The binder covers a patch of aminoglycoside N(6')-acetyltransferase type 1 formed by an N-terminal helix and strand, a neighbouring strand and loop, and part of a later helix. All structures and binding effects here are computed, not measured.

Target: MTMFQDGGFLLFRRATLADVPVYARLRRELWNDDTLADHEQQIIDLLQKPETQSLILLAFSTNAACCGFAEASMRYDYVNGCTSSPVAFLEGIYVVPAERQRGVARGLVEQITHWARQNGCTELASDAELTNTDSLAMHRALGFDETERVIFFSKGLI

Starting design, a 93-residue minibinder: DEEEIKELKKYFIQFAKDLIAFLRKYFEENMKDDEEAQEKFKEFVKEAEEFIKKVKELEDDEEAVEELIDDFEEYLNSFFGPSNGIVLQPVYQ

Folding the sequences together gives this model.
């Protein structure tokens, strides 16, 4: 018998154009190098992609406020540490601090996993900067295994 | 026992009321211009209130109460889920 709990509810759904202002503010908390206007345009561009290539999920907490998001894409090119193609790739995930430790990130990843399987994927990949210990810990808690560490080099030609 | 069944009925009623309140706020704040969503929400409230009424009218019989709760869970899964674009997840503590 399942015990009903009064700890509240989470609601997950795909983003729409109506969500752009709220979503852009959350997205900037994760990626703070771009302006709010840049985020809004990037979201509009993403929402035009086929649903088989791009997924944007929003999470809503008990007070009905948007409290998190996740972005995933379908990648057909080589993905480090993966052996299949296509691979679903978690591009970003963010939960507002006040709603952490309530299963929001796990719920977002569960929905991305469902989407990935529906599109024939057997692997879900992600990446994080090595210096971002919070992101590394979150990926491990969400069930990702570390596969590779990479270093990029460049040489200026001027 | 019979006291456990009375507590189960109380928990179910409170759960259903809390769910209605959450979804009312969600639809009012996030779906206010979506007439189709508003009509779906009205249908949900009507059905959920019927389940609450039925639980209140049931005898304190374990089998009957558990069957009604299972029916409600089945209704929730048919109304919410990936095919309907909204996924609902209760928070357990």
């Amino acid at each position: 018998m399942t015990m009903f709990q009064d700890g509240g509810f989470l609601l997950f759904r795909r983003a729409t154009l109506a969500d752009v202002p709220v979503y852009a503010r959350l997205r900037r908390e994760l990626w703070n190098d771009d302006t709010l206007a840049d985020h809004e345009q990037q979201i509009i561009d993403l929402l035009q992609k086929p649903e088989t290539q791009s997924l944007i999920l929003l999470a809503f907490s008990t007070n009905a406020a948007c409290c998190g998001f996740a972005e995933a894409s379908m990648r057909y090119d080589y993905v480090n540490g993966c052996t299949s193609s296509p691979v679903a790739f978690l591009e970003g995930i963010y939960v507002v601090p006040a709603e952490r430790q309530r299963g929001v990130a796990r719920g977002l990843v569960e929905q991305i996993t469902h989407w990935a399987r529906q599109n024939g994927c057997t692997e879900l990949a992600s990446d994080a900067e090595l210096t971002n210990t919070d992101s590394l810990a979150m990926h491990r808690a969400l069930g990702f295994d570390e596969t590779e560490r990479v270093i990029f080099f460049s040489k200026g030609l001027i | 026992d019979e006291e456990e069944i009375k507590e189960l009925k109380k928990y179910f009623i409170q759960f259903a009321k809390d769910l209605i309140a959450f979804l009312r706020k969600y639809f009012e704040e996030n779906m206010k211009d979506d007439e189709e969503a508003q009509e779906k929400f009205k249908e949900f409230v009507k059905e959920a209130e019927e389940f609450i009424k039925k639980v209140k009218e049931l005898e304190d019989d374990e089998e009957a109460v558990e069957e009604l709760i299972d029916d409600f869970e089945e209704y929730l899964n048919s109304f919410f889920g990936p095919s309907n674009g909204i996924v609902l997840q209760p928070v357990y503590q």

Binder residues are spelled out in full, while three-letter names belong to the target. Each design is made from, and compared with, the template, meaning the best design so far.

Tyrosine 26, in the binder's first helix, touches Leu11 and Phe60 and hydrogen-bonds to Arg13; tyrosine 92, in its tail, covers Met3, Phe4 and Gln5. With tyrosine 26 to leucine and tyrosine 92 to proline, is predicted binding stronger or weaker?

Result: Weaker, so the template stays. Leucine keeps the hydrophobic contacts and adds Ala64 but cannot bond to Arg13, while proline moves to Arg102 and Gly103. Losing either tyrosine's interactions could be responsible.

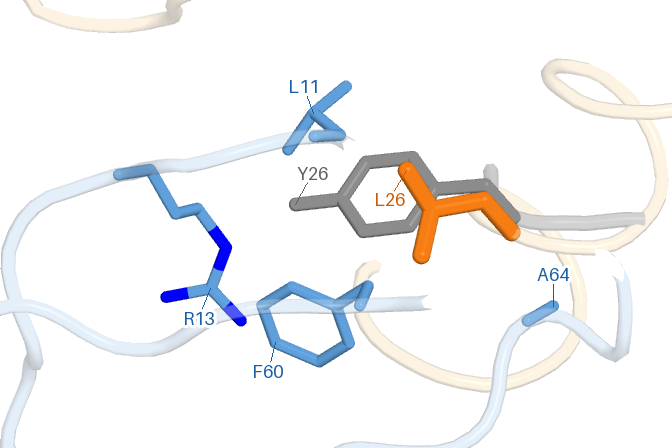
Tyrosine 26 (old side chain, gray) to leucine (new, orange), with the target's Leu11, Arg13, Phe60 and Ala64 in blue. Only one of the repeated predictions is pictured each time, with dashes for its possible hydrogen bonds; a bond that most other predictions lack is treated as absent in the text.

Isoleucine 69, in the third helix, has no steady target contact; leucine 88, in the binder's strand, touches Phe9. Would isoleucine 69 to leucine and leucine 88 to proline help or hurt the modelled interaction?

Result: Neither, really, and the template stays. Proline only grazes Gly8 and Phe9, and the binder shifts, losing a backbone bond to Phe12. New contacts with Leu11, Arg14 and Ala64 may compensate.

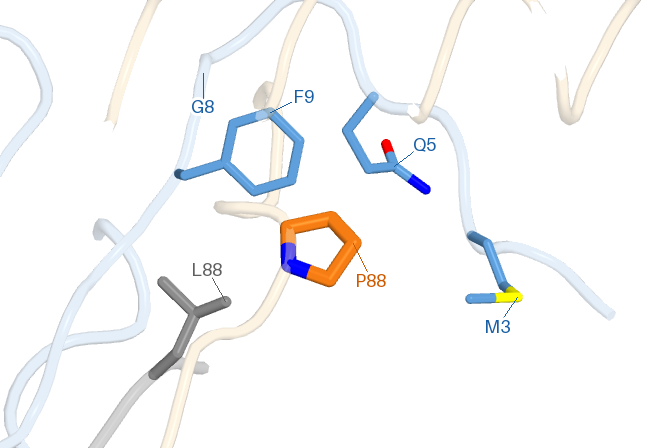
Leucine 88 to proline near Gly8 and Phe9, with the old binder overlaid on the new pose.

Phenylalanine 22, in the first helix, rests against Phe9, Leu11 and Thr62; serine 83, in a loop, has no stable partner. Should phenylalanine 22 to tryptophan and serine 83 to glutamate go into affinity maturation?

Result: Yes; they are predicted to boost binding, and this becomes the template. Tryptophan trades Thr62 for Phe60, Ser61 and Ala64 and hydrogen-bonds to the Ser61 backbone. That wider reach may help, though glutamate, still without a steady contact, could also contribute.

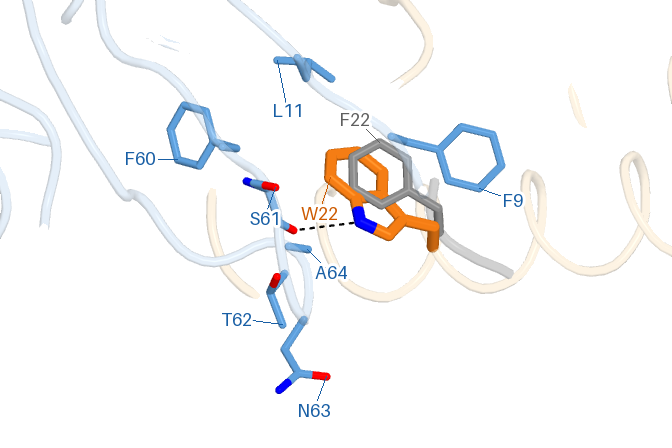
Phenylalanine 22 to tryptophan among Phe9, Leu11, Phe60, Ser61 and Ala64.

Asparagine 30 ends the first helix, touching Phe60 and bonding to the Ala64 backbone. Glutamine 89, in the strand, pairs backbones with Leu10 and touches Leu10 and Phe12. Is binding expected to be stronger or weaker with asparagine 30 to leucine and glutamine 89 to isoleucine?

Result: Much weaker; both are dropped. The Ala64 bond and the packing against Leu10 disappear, although backbone pairing survives. Either loss might matter.

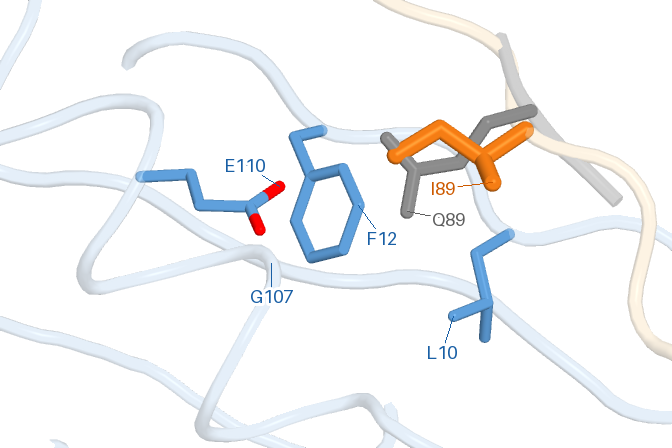
Glutamine 89 to isoleucine beside Leu10 and Phe12.

Phenylalanine 15, in the first helix, meets Phe4 and Phe9, while tyrosine 26 engages Leu11, Phe60 and Arg13. Would phenylalanine 15 to isoleucine and tyrosine 26 to leucine help or hurt predicted binding?

Result: Hurt, badly; the template stands. Isoleucine loses Phe9, and leucine again gives up the Arg13 bond. Both aromatic residues may be useful, but their effects are not separated.

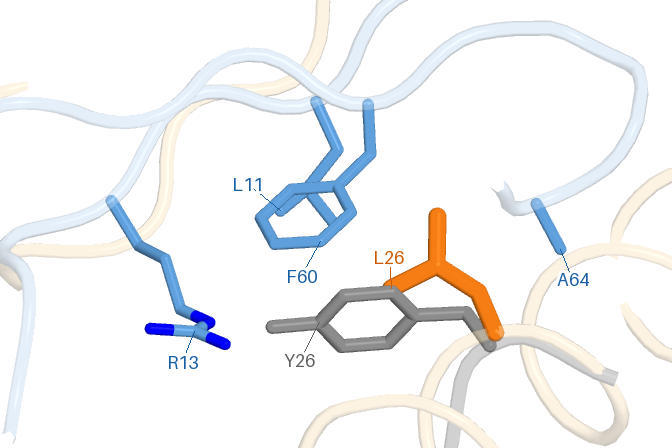
Tyrosine 26 to leucine beside Leu11, Arg13, Phe60 and Ala64.

In the first helix, aspartate 18 touches Phe9 and leucine 23 brushes Leu11. Are aspartate 18 to asparagine and leucine 23 to methionine worth carrying forward?

Result: No; they seem to undermine computed binding. Asparagine adds Thr62 and a bond to the Gly7 backbone, while methionine holds no steady contact. The binder shifts and lysine 25 leaves Asn63 and Ala64, perhaps outweighing the gains.

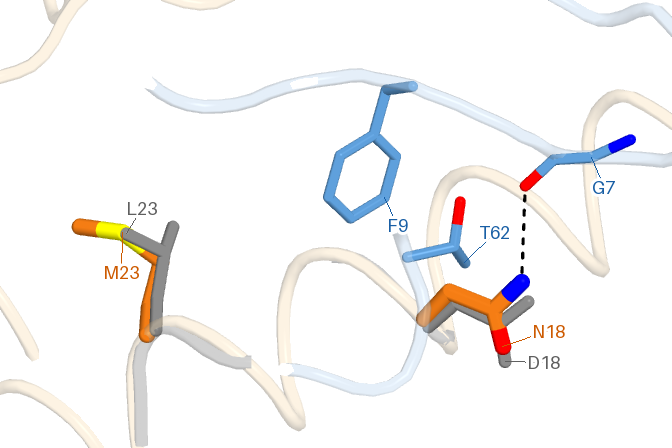
Aspartate 18 to asparagine and leucine 23 to methionine, with Gly7, Phe9 and Thr62 and the old binder overlaid.

Lysine 25 lies against Asn63 and Ala64, and nearby glutamate 29 grazes Asn63. Proline 82, in a loop, touches His114, and terminal glutamine 93 skims Asp6 and Gly7. Is modelled binding stronger or weaker with lysine 25 to leucine, glutamate 29 to aspartate, proline 82 to arginine and glutamine 93 to arginine?

Result: Far weaker; none is kept. The first three replacements lose contact, arginine 93 only brushes Asp6, and tryptophan 22 loses Phe9 and Ser61. The damage may be cumulative.

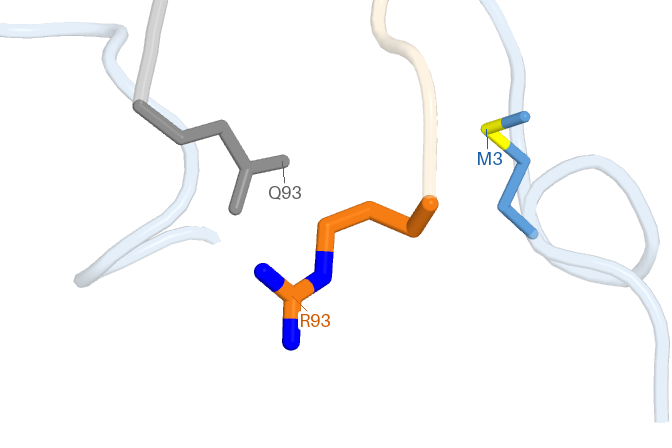
Glutamine 93 to arginine, with Met3 and the old binder overlaid.

In the strand, valine 87 pairs backbones with Phe12 and touches Phe12 and Gln111; leucine 88 now meets Leu11. Would valine 87 to leucine and leucine 88 to aspartate help or hurt the predicted interaction?

Result: Hurt, greatly; both are discarded. The binder shifts, leaving leucine 87 on Leu11 and aspartate barely reaching Arg14. Backbone bonds to Phe12 and Leu10 vanish, suggesting disrupted strand pairing, perhaps because a charge suits this hydrophobic surface poorly.

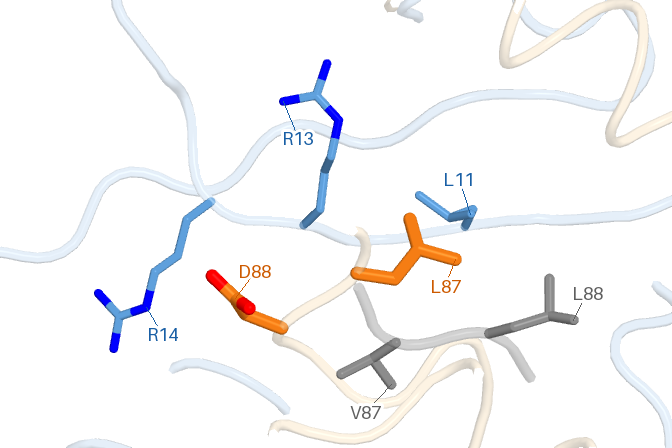
Valine 87 to leucine and leucine 88 to aspartate near Leu11, Arg13 and Arg14, with the old binder overlaid.

Tryptophan 22 spans Phe9, Leu11, Phe60, Ser61 and Ala64. Glutamine 89 meets Leu10 and Phe12, proline 90 touches Met3, and glutamine 93 skims Asp6 and Gly7. Should tryptophan 22 to phenylalanine, glutamine 89 to histidine, proline 90 to valine and glutamine 93 to asparagine enter affinity maturation?

Result: Yes; predicted binding improves, making this the template. Phenylalanine resumes its original contacts, histidine keeps Phe12 and the Leu10 bond, valine 90 and leucine 88 meet Phe9, and asparagine bonds to the Asp6 backbone. Valine may suit a strand better than proline, but no replacement can be credited alone.

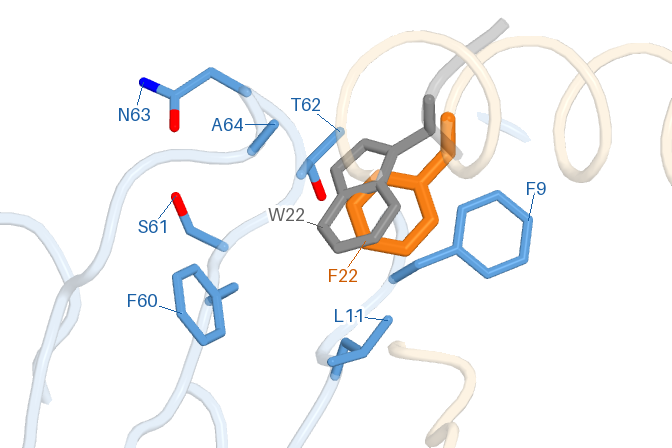
Tryptophan 22 to phenylalanine among Phe9, Leu11, Ser61 and Thr62.

Phenylalanine 15, aspartate 18 and leucine 19 all touch Phe9; the aspartate also bonds to Gln5, and leucine 23 grazes Leu11. Is computed binding stronger or weaker with phenylalanine 15 to leucine, aspartate 18 to proline, leucine 19 to arginine and leucine 23 to valine?

Result: Much weaker; the template stays. Leucine 15 and valine 23 lose contact, and the Gln5 bond goes. Proline and arginine still touch Phe9, but proline probably strains the helix, and arginine brings charge into a hydrophobic cluster.

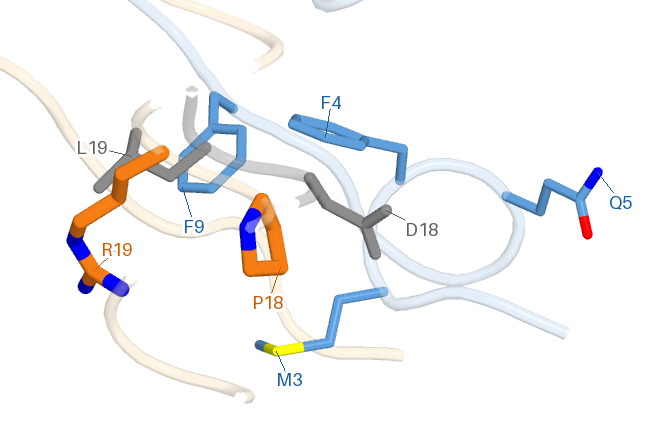
Aspartate 18 to proline and leucine 19 to arginine near Phe4, Gln5 and Phe9.

Leucine 23 only brushes Leu11, and glutamate 29 skims Asn63 and Ala64. Would leucine 23 to methionine and glutamate 29 to aspartate help or hurt modelled binding?

Result: Neither, really; they are not adopted. Methionine settles against Leu11 while aspartate loses contact. These peripheral positions appear to tolerate conservative replacements, which casts suspicion on asparagine 18 in the earlier methionine design.

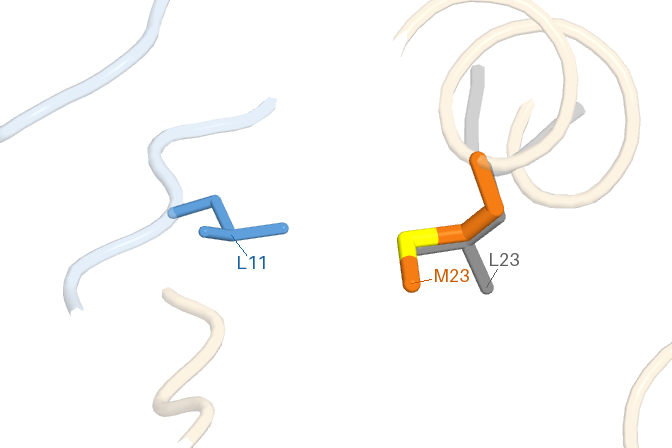
Leucine 23 to methionine beside Leu11.

Asparagine 30 engages Phe60 and Ala64, and valine 87 engages Phe12 and Gln111. Do asparagine 30 to leucine and valine 87 to tryptophan belong in affinity maturation?

Result: Optional; predicted binding seems unaffected, and the template stays. Leucine swaps the Ala64 bond for packing, while tryptophan keeps valine's contacts and adds Arg13. Unless these effects cancel, isoleucine 89 looks the likelier culprit in the earlier leucine 30 design.

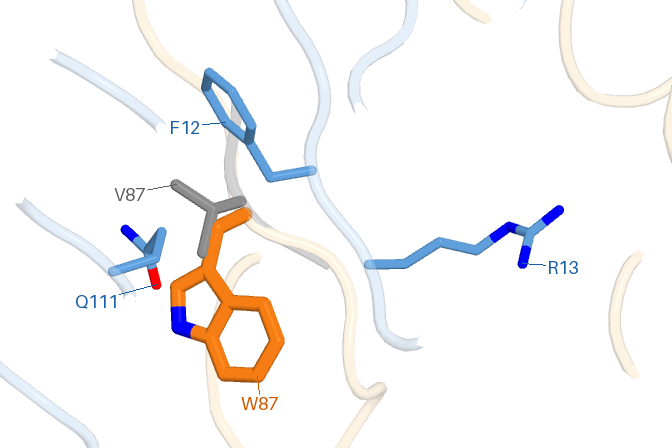
Valine 87 to tryptophan beside Phe12, Arg13 and Gln111.

Leucine 19 and valine 90 touch Phe9. Flanking the strand, isoleucine 86 meets Leu11, and valine 91 covers Gly7 through Leu10, pairing backbones with Gly8. Is binding predicted to be stronger or weaker with leucine 19 to phenylalanine, isoleucine 86 to threonine, valine 90 to isoleucine and valine 91 to phenylalanine?

Result: Far weaker; all are dropped. Each replacement keeps its partners, and only valine 87's packing against Phe12 is lost. The contacts do not explain so large a decline.

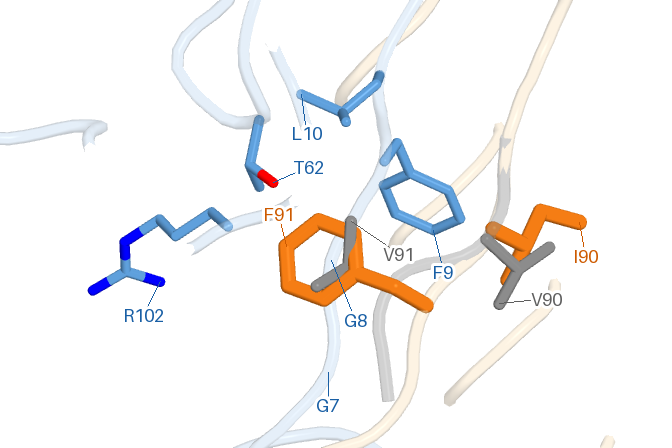
Valine 91 to phenylalanine and valine 90 to isoleucine near Gly7, Gly8, Phe9 and Leu10.

Tyrosine 11, in the first helix, touches Phe4. Valine 87 and histidine 89 both rest on Phe12, and valine 90 on Phe9. Would tyrosine 11 to glutamine, valine 87 to alanine, histidine 89 to tyrosine and valine 90 to phenylalanine help or hurt the computed interaction?

Result: Hurt, substantially; none is retained. All keep their partners, and tyrosine 89 even adds Gly107 and hydrogen bonds to Glu110 and Gln111. Valine 91 loses Gly7 and Phe9, and alanine presumably buries less surface, but the contacts offer no clear explanation.

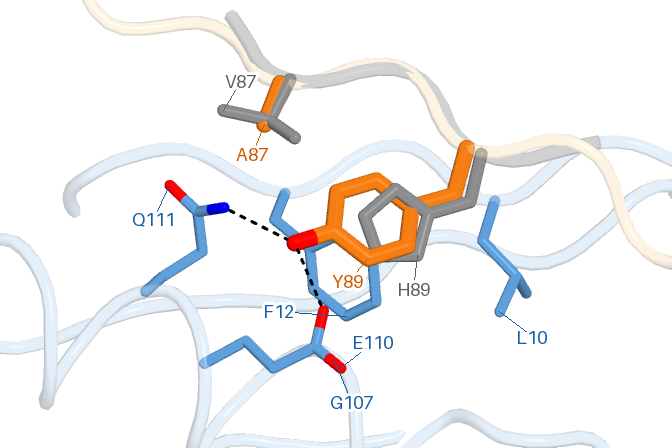
Histidine 89 to tyrosine and valine 87 to alanine near Phe12, Glu110 and Gln111.

Phenylalanine 15 touches Phe9, and phenylalanine 22 touches Phe9, Leu11 and Thr62. Should phenylalanine 15 to methionine and phenylalanine 22 to arginine go forward?

Result: No; they are expected to undermine binding severely. The binder cannot be placed reliably, so its new contacts are unknown. Putting a charge against hydrophobic Phe9 and Leu11 is a plausible cause.

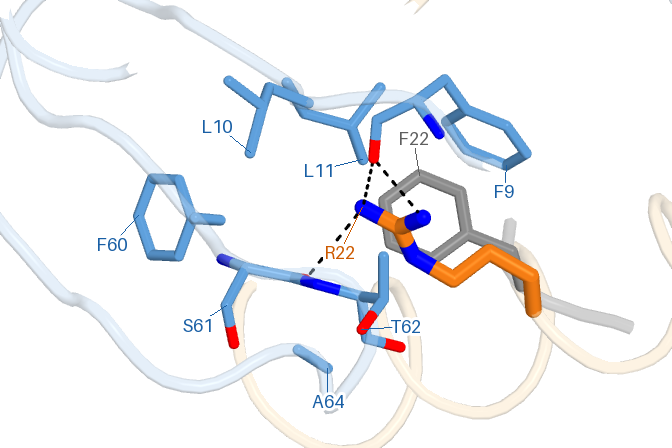
Phenylalanine 22 to arginine, with Phe9, Leu11, Phe60 and Thr62.

Tyrosine 11 lies against Phe4, and valine 87 against Phe12 and Gln111. With tyrosine 11 to tryptophan and valine 87 to leucine, is predicted binding stronger or weaker?

Result: Much weaker; the template stands. Tryptophan moves to Met3, and leucine keeps its backbone bond to Phe12 but stops packing there. Since tryptophan 87 is tolerated, lost packing seems a likelier problem than size, though position 11 may contribute.

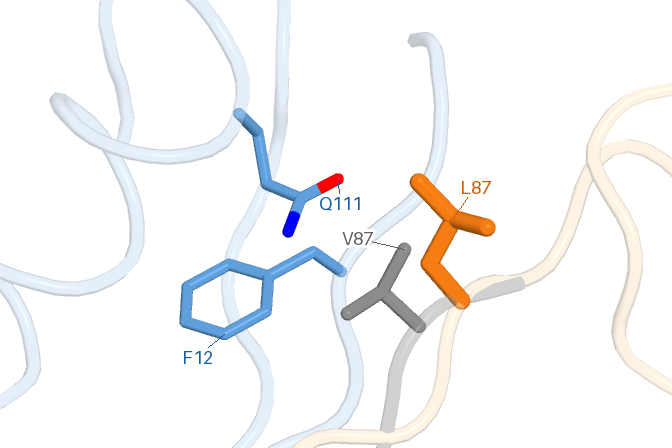
Valine 87 to leucine beside Phe12 and Gln111.

The best design carries serine 83 to glutamate, glutamine 89 to histidine, proline 90 to valine and glutamine 93 to asparagine. It is predicted to bind far better than the start, with a confidently modelled interface.

Final design: DEEEIKELKKYFIQFAKDLIAFLRKYFEENMKDDEEAQEKFKEFVKEAEEFIKKVKELEDDEEAVEELIDDFEEYLNSFFGPENGIVLHVVYN

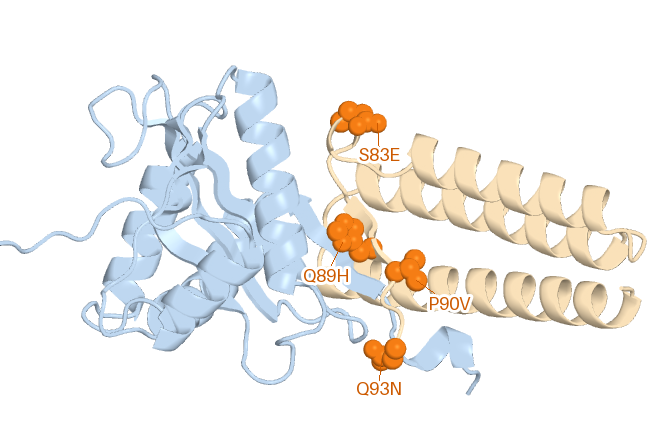
The final complex, with the target pale blue, the binder pale orange and side chains that differ from the start as orange spheres.

The predictions favor a hydrophobic helix face over Phe9, Leu11 and Phe60: phenylalanine 15, leucine 19, an aromatic residue at 22 and tyrosine 26, which also bonds to Arg13. Around these, tyrosine 11 meets Phe4, aspartate 18 bonds to Gln5, and lysine 25 lies along Asn63 and Ala64.

They also favor backbone pairing from binder positions 87, 89 and 91 to Phe12, Leu10 and Gly8. Position 87 appears to need a side chain that packs against Phe12, such as valine or tryptophan. The best combination follows it with leucine 88, histidine 89, compact valines at 90 and 91, and asparagine 93 bonding to Asp6. Because the replacements come in groups, individual preferences remain inferences, but the predictions argue against new charges on the hydrophobic patch, proline within the first helix, removal of that helix's contacting aromatic rings, and anything that loosens the strand pairing.